Side-chain edits in a minibinder against a Nudix hydrolase domain-containing protein

The target is a Nudix hydrolase domain-containing protein from Pseudomonadota.

Target sequence: MSFKRPESALVVIYDHHRRVLLLQRLDDADFWQSVTGTMEGQETPYQTALREVKEETGIDILHEGYTLKDELKINHYPIRSAWRYRYAPEVTHNKEHVFSLEVPSEQLIRLTEHSAYLWLPAEQAVAKVWSDTNRQAILQLSQNW

Starting binder sequence: NLGDLRGYSPDELKAQFRREIQAAPASEAMAAAVSFARRAKLSRRVNDVIGFVLGDLVKEPSLSDEKRAAYLRVADSFHKRYQ

Predicted starting complex, target first:
């Protein structure tokens, strides 16, 4: 049985007009989120963020010459008991690295695992996003806007 | 149609998900889990029901390797939703 890495990346994507990109889950129309995913293999958090953004939105950050910014924030949260078996027995918490990405307002989005996307002003995105850590990342990013 | 699962207790949801996922072949495991989640109205609690049941099933020695791999893929997909 292969164990999951207890590290992930969260990427808050926003445009030049200070609108935040949210993606709608295929299986739950009420579930909106930023890009997120677990680190694989020997990836650094930065490498995971690049891969997940490309997989979930089609944006090739390096090809476009965009800057993926490390927000230098790490969310620590307990792995809930329902999911502990996916991790080695000594692992109790996940470490989530927070990034942000500014893109042009005309940036094309290509979805793969999501049913829809929206560009929303920060306040509306904060109200709409499902998870608390995602919400706090958007709040903290937008407080200097 | 498999019917509405809103209002089921946690134990009833666990038992129902166990029945549904075990009845599906490995190739249909993800679809079965998605159908269950939709009918139970996905939430952190319903998501954890899925995690607990799959965790129990993947530990059973009699489970085929094909089903074990499929259940782990389903587990990782649903875990991602509420990390």
């Amino acid at each position: 049985m292969s164990f999951k890495r207890p590290e992930s990346a969260l990427v808050v994507i926003y445009d030049h007009h200070r609108r935040v990109l949210l993606l709608q889950r295929l299986d739950d129309a009420d579930f909106w989120q930023s890009v997120t995913g677990t680190m694989e293999g020997q990836e650094t958090p930065y490498q995971t963020a690049l891969r997940e953004v490309k997989e979930e939105t089609g944006i090739d950050i390096l090809h476009e010459g965009y800057t993926l910014k490390d927000e230098l924030k790490i969310n620590h949260y307990p792995i809930r008991s329902a999911w502990r078996y996916r991790y080695a027995p000594e692992v109790t918490h996940n470490k989530e690295h927070v990034f942000s990405l500014e893109v042009p307002s005309e940036q094309l989005i290509r979805l793969t695992e999501h049913s829809a996307y929206l560009w929303l002003p920060a306040e509306q995105a904060v109200a709409k996003v499902w998870s608390d850590t995602n919400r706090q990342a958007i709040l903290q990013l937008s407080q200097n806007w | 149609n498999l019917g509405d699962l809103r209002g089921y207790s946690p134990d009833e949801l666990k038992a129902q998900f166990r029945r549904e996922i075990q009845a599906a072949p490995a190739s249909e495991a993800m679809a079965a889990a998605v159908s269950f989640a939709r009918r139970a109205k996905l939430s952190r609690r319903v998501n954890d029901v899925i995690g607990f049941v799959l965790g129990d099933l993947v530990k059973e020695p009699s489970l085929s390797d094909e089903k074990r791999a499929a259940y782990l893929r389903v587990a990782d997909s649903f875990h991602k939703r509420y990390q």

All structures and effects described here are computed predictions, with no laboratory measurement behind them.

Mutant 1 carries R44D and G55Y. Binder R44 lies against the like-charged target R80, and the backbone of binder G55 hydrogen-bonds to target Y85. Following these edits, the complex shows impaired predicted binding. D44 still touches target R80 but forms no salt bridge, while Y55 packs on target Y85 without the backbone bond. The tyrosine may crowd a close approach that glycine allows. The starting binder remains the working design.

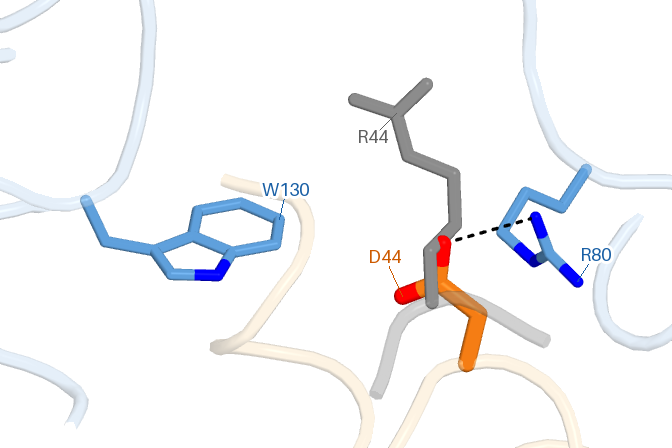
R44D near target R80 and W130, with the old side chain in gray, the new one in orange and target residues in blue. These views use one predicted model apiece and draw its polar contacts as dashes; the discussion ignores those that don't recur across predictions.

Mutant 2 combines R44Y, at the same contact with target R80, and K80H. Binder K80 bonds to the backbone of target T36 and forms salt bridges with target E56 and E113. The pair is flagged as probably looser than the working design and is dropped. Y44 packs on target R80, and H80 hydrogen-bonds to target T36, G37 and T38. The mostly neutral histidine loses both salt bridges, and its new bonds may not compensate.

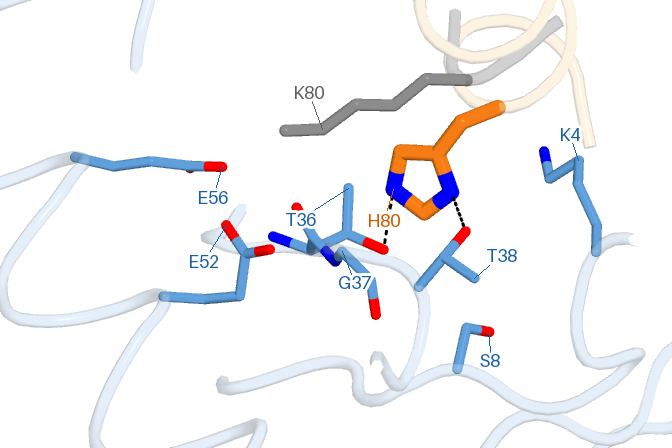
K80H with target T36, G37, T38 and E56.

Mutant 3 makes F78Y, K80Y and R81I in the binder's C-terminal loop. F78 rests on target W83, and K80 holds the salt bridges just described. Binder R81 touches target F31 and pairs with target D27, but sits near the positive target R25. The variant's predicted affinity increases, and it becomes the working design. Y78 adds a hydrogen bond to target D27, Y80 packs on target Y77, and I81 lies on target R25 and F31. Relief of charge repulsion and new packing plausibly outweigh the lost salt bridges, although no edit can be credited alone.

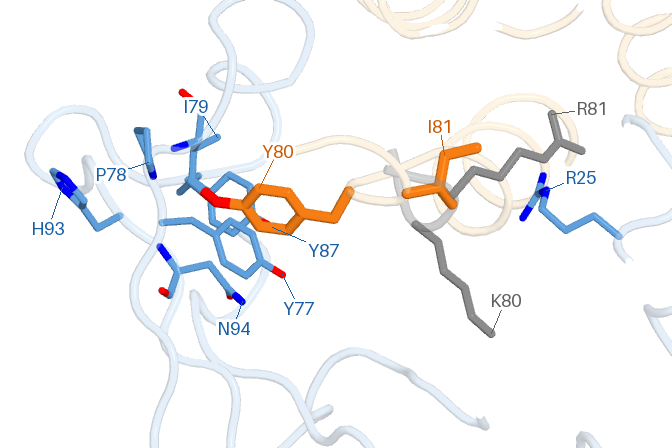
K80Y and R81I with target R25, Y77, I79 and Y87.

Mutant 4 carries L42Y, N47D and Y80K. In the binder, L42 packs on target D27 and D28, N47 grazes target W83, and Y80 rests on target Y77. Following these edits, predicted binding is reduced, and they are discarded. The binder shifts position: Y42 meets target A29, D47 pairs with target R25 and R80 but nears the acidic target D27, and K80 does not recover its original salt bridges. Binder V34 and R38 lose hold of the target's L26–D27 loop, which may cost more than the new ion pairs return.

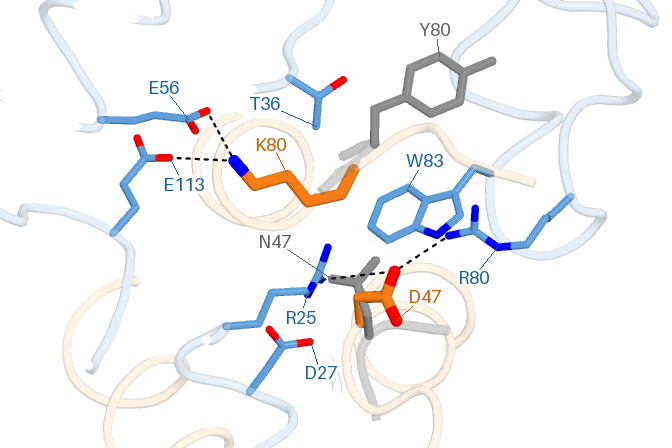
Y80K and N47D with target R25, D27, R80 and W83, the old binder laid onto the new pose.

Mutant 5 introduces G51D and Q83D. Binder G51 lightly contacts target A82, W83 and Y85, while binder Q83 packs on target Y77 and hydrogen-bonds to target T133. With these edits, the binder is predicted to bind far less tightly, and neither is kept. No reliable complex emerges, so the new contacts are unknown. One possibility is that there is no room for a side chain at position 51, particularly a charged one.

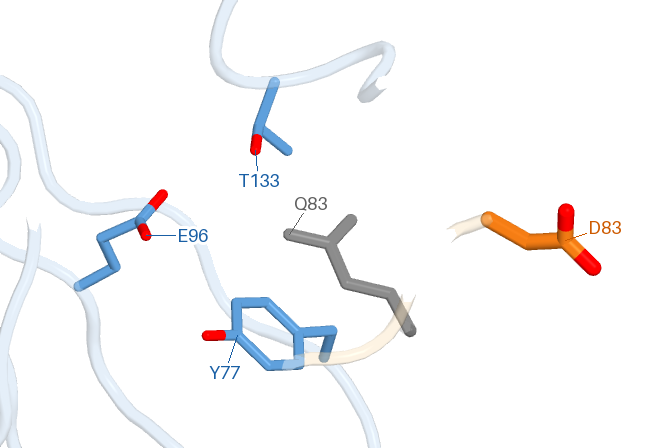
Q83D with target Y77, E96 and T133, the variant laid onto the earlier design's pose.

Mutant 6 pairs G55R with L72Q. Binder G55 just reaches target Y85, and binder L72 packs on target M1. Modelling suggests that the pair severely hinders recognition of the target, so the working design stands. The binder cannot be placed with confidence. As with tyrosine, arginine may be too bulky at position 55, though replacing a nonpolar leucine with glutamine could also contribute.

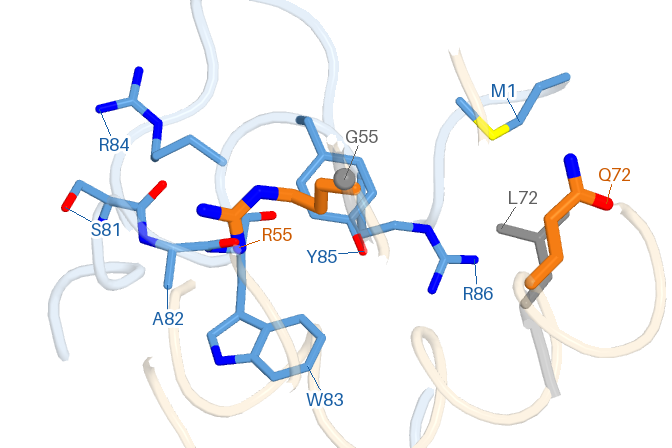
L72Q and G55R with target M1, Y85 and R86, the variant laid onto the earlier design's pose.

Mutant 7 carries G51V and A75M. Both small binder residues lie lightly against target W83 and Y85, with G51 also near target A82 and A75 near target R86. Following these edits, the complex shows greatly impaired predicted binding, and the mutant is set aside. Again there is no dependable pose. Since both aspartate and valine at position 51 accompany this result, size may matter more than charge, although neither is tested alone.

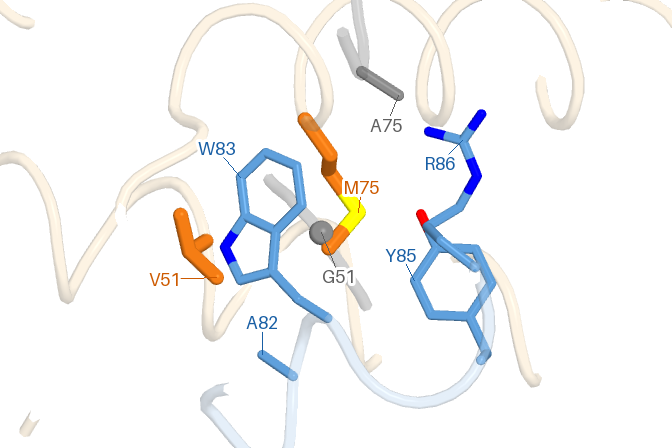
A75M and G51V with target A82, W83, Y85 and R86.

Mutant 8 combines R44A and H79R. Binder R44 lies on target R80, while binder H79 packs on target K4, W83 and Y87 and hydrogen-bonds to the last. The pair is flagged as probably looser than the working design and is not retained. A44 scarcely reaches target R80. R79 bonds to target T36, T38 and Y77, but gives up the aromatic contacts and brings a positive charge close to target K4. Lost packing and new repulsion are both plausible causes.

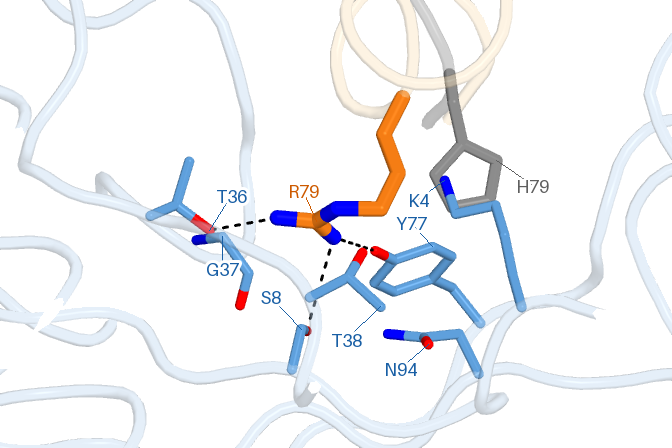
H79R with target K4, T36, T38 and Y77.

Mutant 9 makes R38H and D48V. Binder R38 bonds to the backbone of target L26 and packs on target D27, while binder D48 forms a salt bridge with target R80 and touches target A82. The variant's predicted affinity falls sharply, and it is discarded. The pose shifts, H38 finds no lasting partner, and V48 only brushes target A82. Binder K41 also loses its salt bridges to target D28 and D30. Two polar anchors have probably been removed at once.

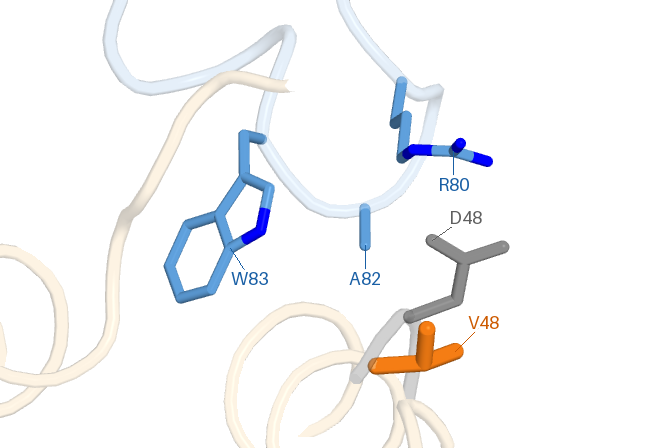
D48V with target R80, A82 and W83.

Mutant 10 carries R44Y, A75L and Y78P. Binder R44 contacts target R80, binder A75 skims target W83, Y85 and R86, and binder Y78 bonds to target D27 and rests on target W83. Following these edits, predicted binding is greatly reduced, and the working design is unchanged. No trustworthy arrangement is found. Proline removes the aromatic ring and constrains the loop backbone, which may add to any cost of the other edits.

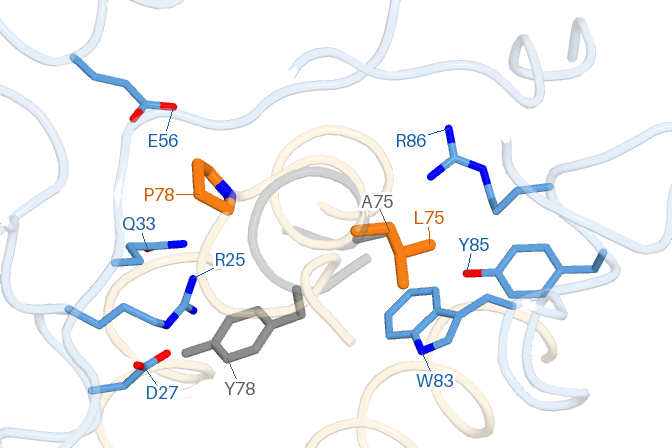
Y78P and A75L with target D27, W83, Y85 and R86, the variant laid onto the earlier design's pose.

Mutant 11 introduces L42M and V58I. Binder L42 packs on target D27 and D28, and binder V58 barely reaches target M1 and Y85. With these edits, the binder is predicted to bind more tightly, and both enter the working design. M42 keeps the same partners, while I58 now packs on target M1 and Y85. Isoleucine's extra carbon may close a small gap, though the flexible methionine could also help. The gain comes despite loss of the bond between binder Y78 and target D27.

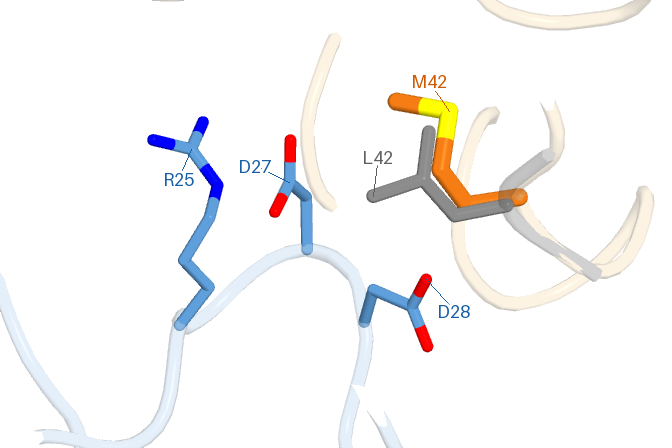
L42M with target R25, D27 and D28.

Mutant 12 pairs K41G with Y78F. Binder K41 forms a salt bridge with target D30, and binder Y78 now packs on target R25 and D27. Modelling suggests that the pair has no appreciable effect on recognition, and the working design keeps K41 and Y78. G41 makes no persistent contact, while F78 packs on target D27 and W83. The salt bridge and the hydroxyl both seem dispensable here, unless new contacts offset their loss.

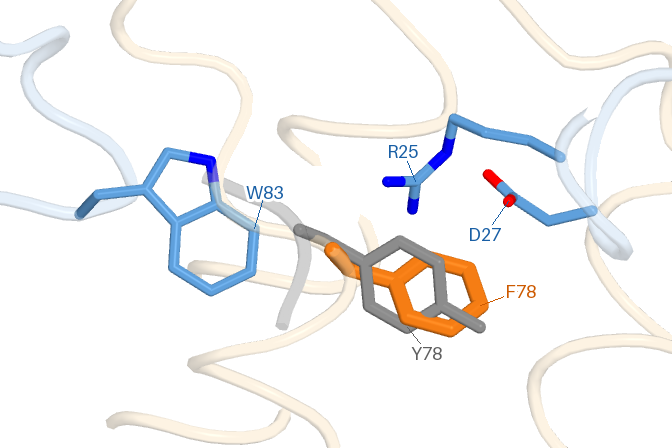
Y78F with target R25, D27 and W83.

Mutant 13 carries R44E, I58V and I81R. In the binder, R44 packs on target R80 and W130, I58 on target M1 and Y85, and I81 on target R25 and F31. Following these edits, the complex shows strongly impaired predicted binding, and none is kept. E44 touches target R80 without forming a salt bridge and loses target W130. V58 only grazes target Y85, and R81 turns to bond with target T36. Reduced packing at all three sites is a likely explanation.

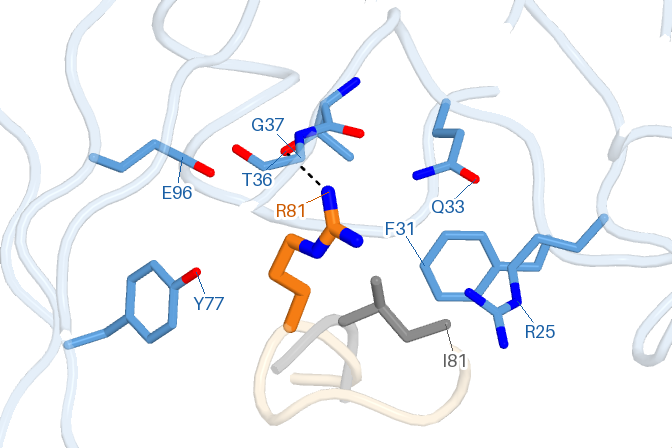
I81R with target R25, F31 and T36.

Mutant 14 makes R38Y, I50F and L54T. Binder R38 holds the target L26 backbone and D27, while binder I50 and L54 lightly touch target W83 and Y85, respectively. The set is flagged as probably much looser than the working design and is dropped. No confident structure is available to explain this. Besides removing the arginine's hydrogen bond, the edits may disturb the helix carrying positions 50 and 54, since threonine favors helices less than leucine does.

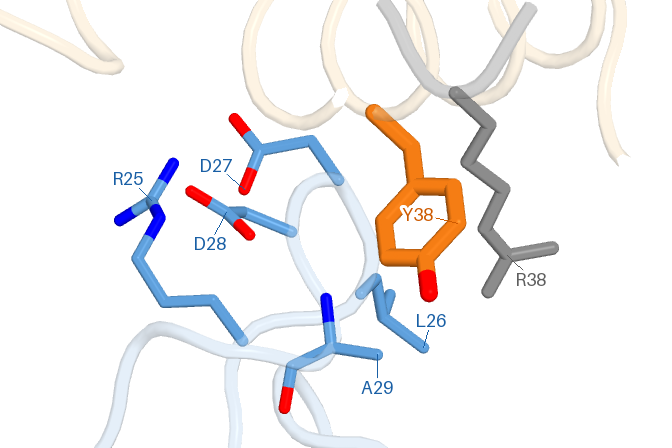
R38Y with target L26, D27 and D28, the variant laid onto the earlier design's pose.

Mutant 15 combines R38F, at that same contact with target L26 and D27, and A75L. Binder A75 now packs on target W83 and R86. The variant's predicted affinity decreases, so it is not adopted. F38 cannot donate a side-chain hydrogen bond and hardly touches the loop. L75 adds contact with target Y85, but binder L72 loses target R86 and binder D76 no longer packs on target K4. The larger residue may displace its neighbors.

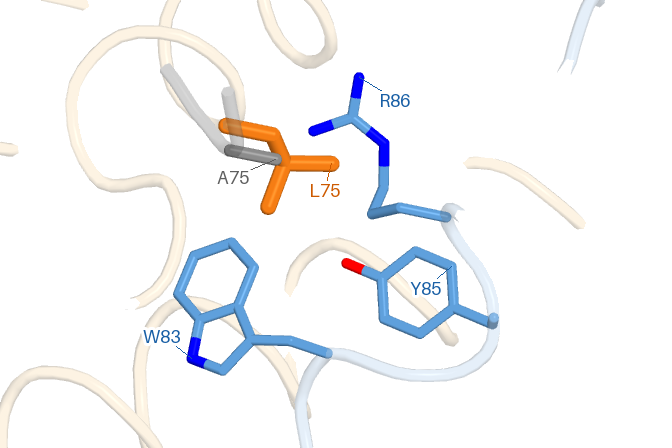
A75L with target W83, Y85 and R86.

Mutant 16 carries R38L, A75L and Y80W. Binder R38 and A75 start from the same contacts, and binder Y80 sits loosely among target K4, T36, G37, T38 and Y77. Following these edits, predicted binding is reduced, and the working design stands. L38 packs on target D27 without the backbone bond, and W80 packs on target Y77. L75 again reaches target Y85 while binder L72 and D76 lose the same packing. These recurring losses could explain the result without implicating tryptophan.

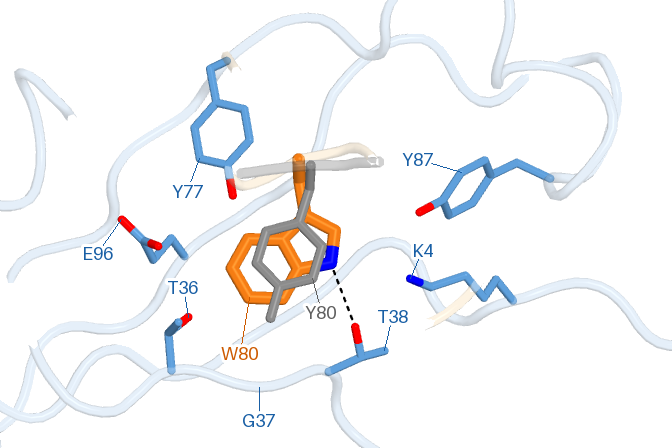
Y80W with target K4, T36, Y77 and Y87.

Mutant 17 introduces N47F and F52E. Binder N47 touches and hydrogen-bonds to target W83, and binder F52 packs on target S81 and A82. With these edits, the binder is predicted to bind more tightly, and this becomes the working design. F47 packs on target R80 and W83 and bonds to the latter through its backbone, while E52 keeps contact with target A82. An aromatic ring suits the flat faces of arginine and tryptophan, which may explain the gain. However, the edits are not separated, and the binder's C-terminal loop also rearranges its contacts, with H79 now bonding to target T36.

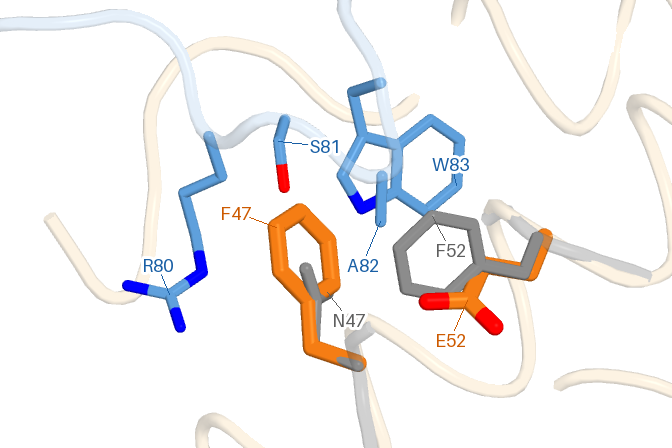
N47F and F52E with target R80, S81, A82 and W83.

Mutant 18 carries V34R, R38Y and Y80H. Binder V34 and R38 both contact target L26 and D27. Binder Y80 now packs among target S8, Y77, Y87 and N94, and hydrogen-bonds to target Y87, N94 and the R5 backbone. Modelling suggests that these edits hinder recognition, and they are not kept. R34 has no stable partner and Y38 only skims target L26. H80 retains target Y77 and Y87 and gains target I79, but loses target R5, S8 and N94. The hold probably weakens at both sites.

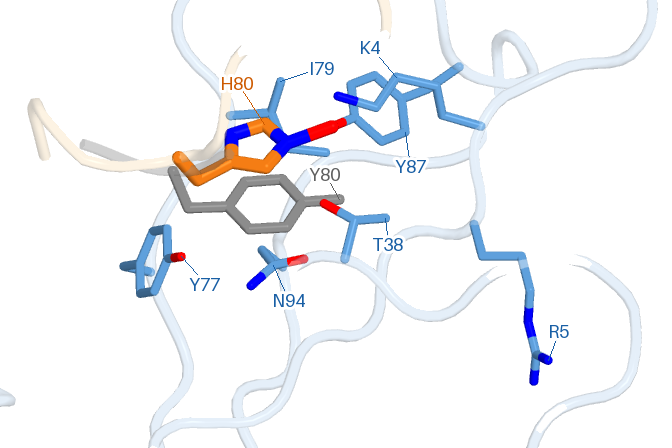
Y80H with target R5, Y77, I79, Y87 and N94.

The best design overall is mutant 17, which carries L42M, N47F, F52E, V58I, F78Y, K80Y and R81I. Its interface is modelled with confidence, and it is predicted to bind far better than the starting binder.

Final binder sequence: NLGDLRGYSPDELKAQFRREIQAAPASEAMAAAVSFARRAKMSRRVFDVIGEVLGDLIKEPSLSDEKRAAYLRVADSYHYIYQ

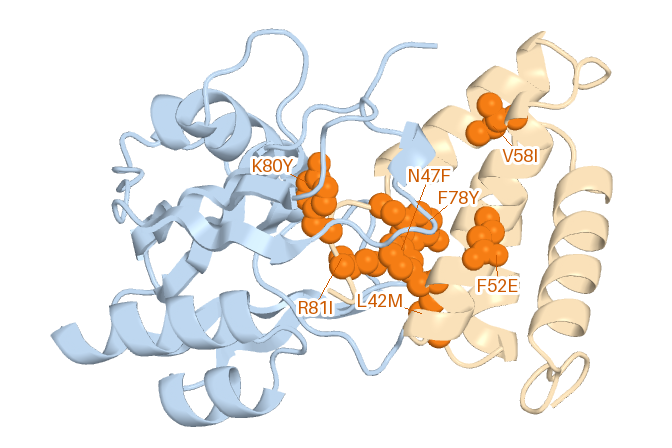
The whole final complex, with the target in pale blue, the binder in pale orange and side chains that differ from the start as orange spheres.

The predictions favor a binder that grips the target's L26–D30 loop, lies close along target R80–R86 and settles its C-terminal loop among the target's aromatic residues. Because edits always come in groups, preferences at individual positions are inferences. At the first site, the favored binder has V34, M42 and especially R38, whose bond to the target L26 backbone is not reproduced by any replacement tried. Along the second, it has an aromatic residue at 47, aspartate at 48 to pair with target R80, and small residues at 51, 55 and 75. Binder R44 is retained despite the neighboring like charge, perhaps for its packing. Isoleucine at 58 accompanies a gain, although its packing does not persist in the final structure.

In the binder's C-terminal loop, the predictions favor an aromatic ring at 78, histidine at 79, tyrosine at 80 for both packing and hydrogen bonds, and nonpolar isoleucine at 81 against target R25 and F31. Binder Y82 and Q83 extend the contact to target W130 and T133. The changes to avoid are added bulk at binder positions 51, 55 and 75, loss of R38 or D48, proline at 78, and arginine at 79 or 81, where the target already presents the positive K4 and R25.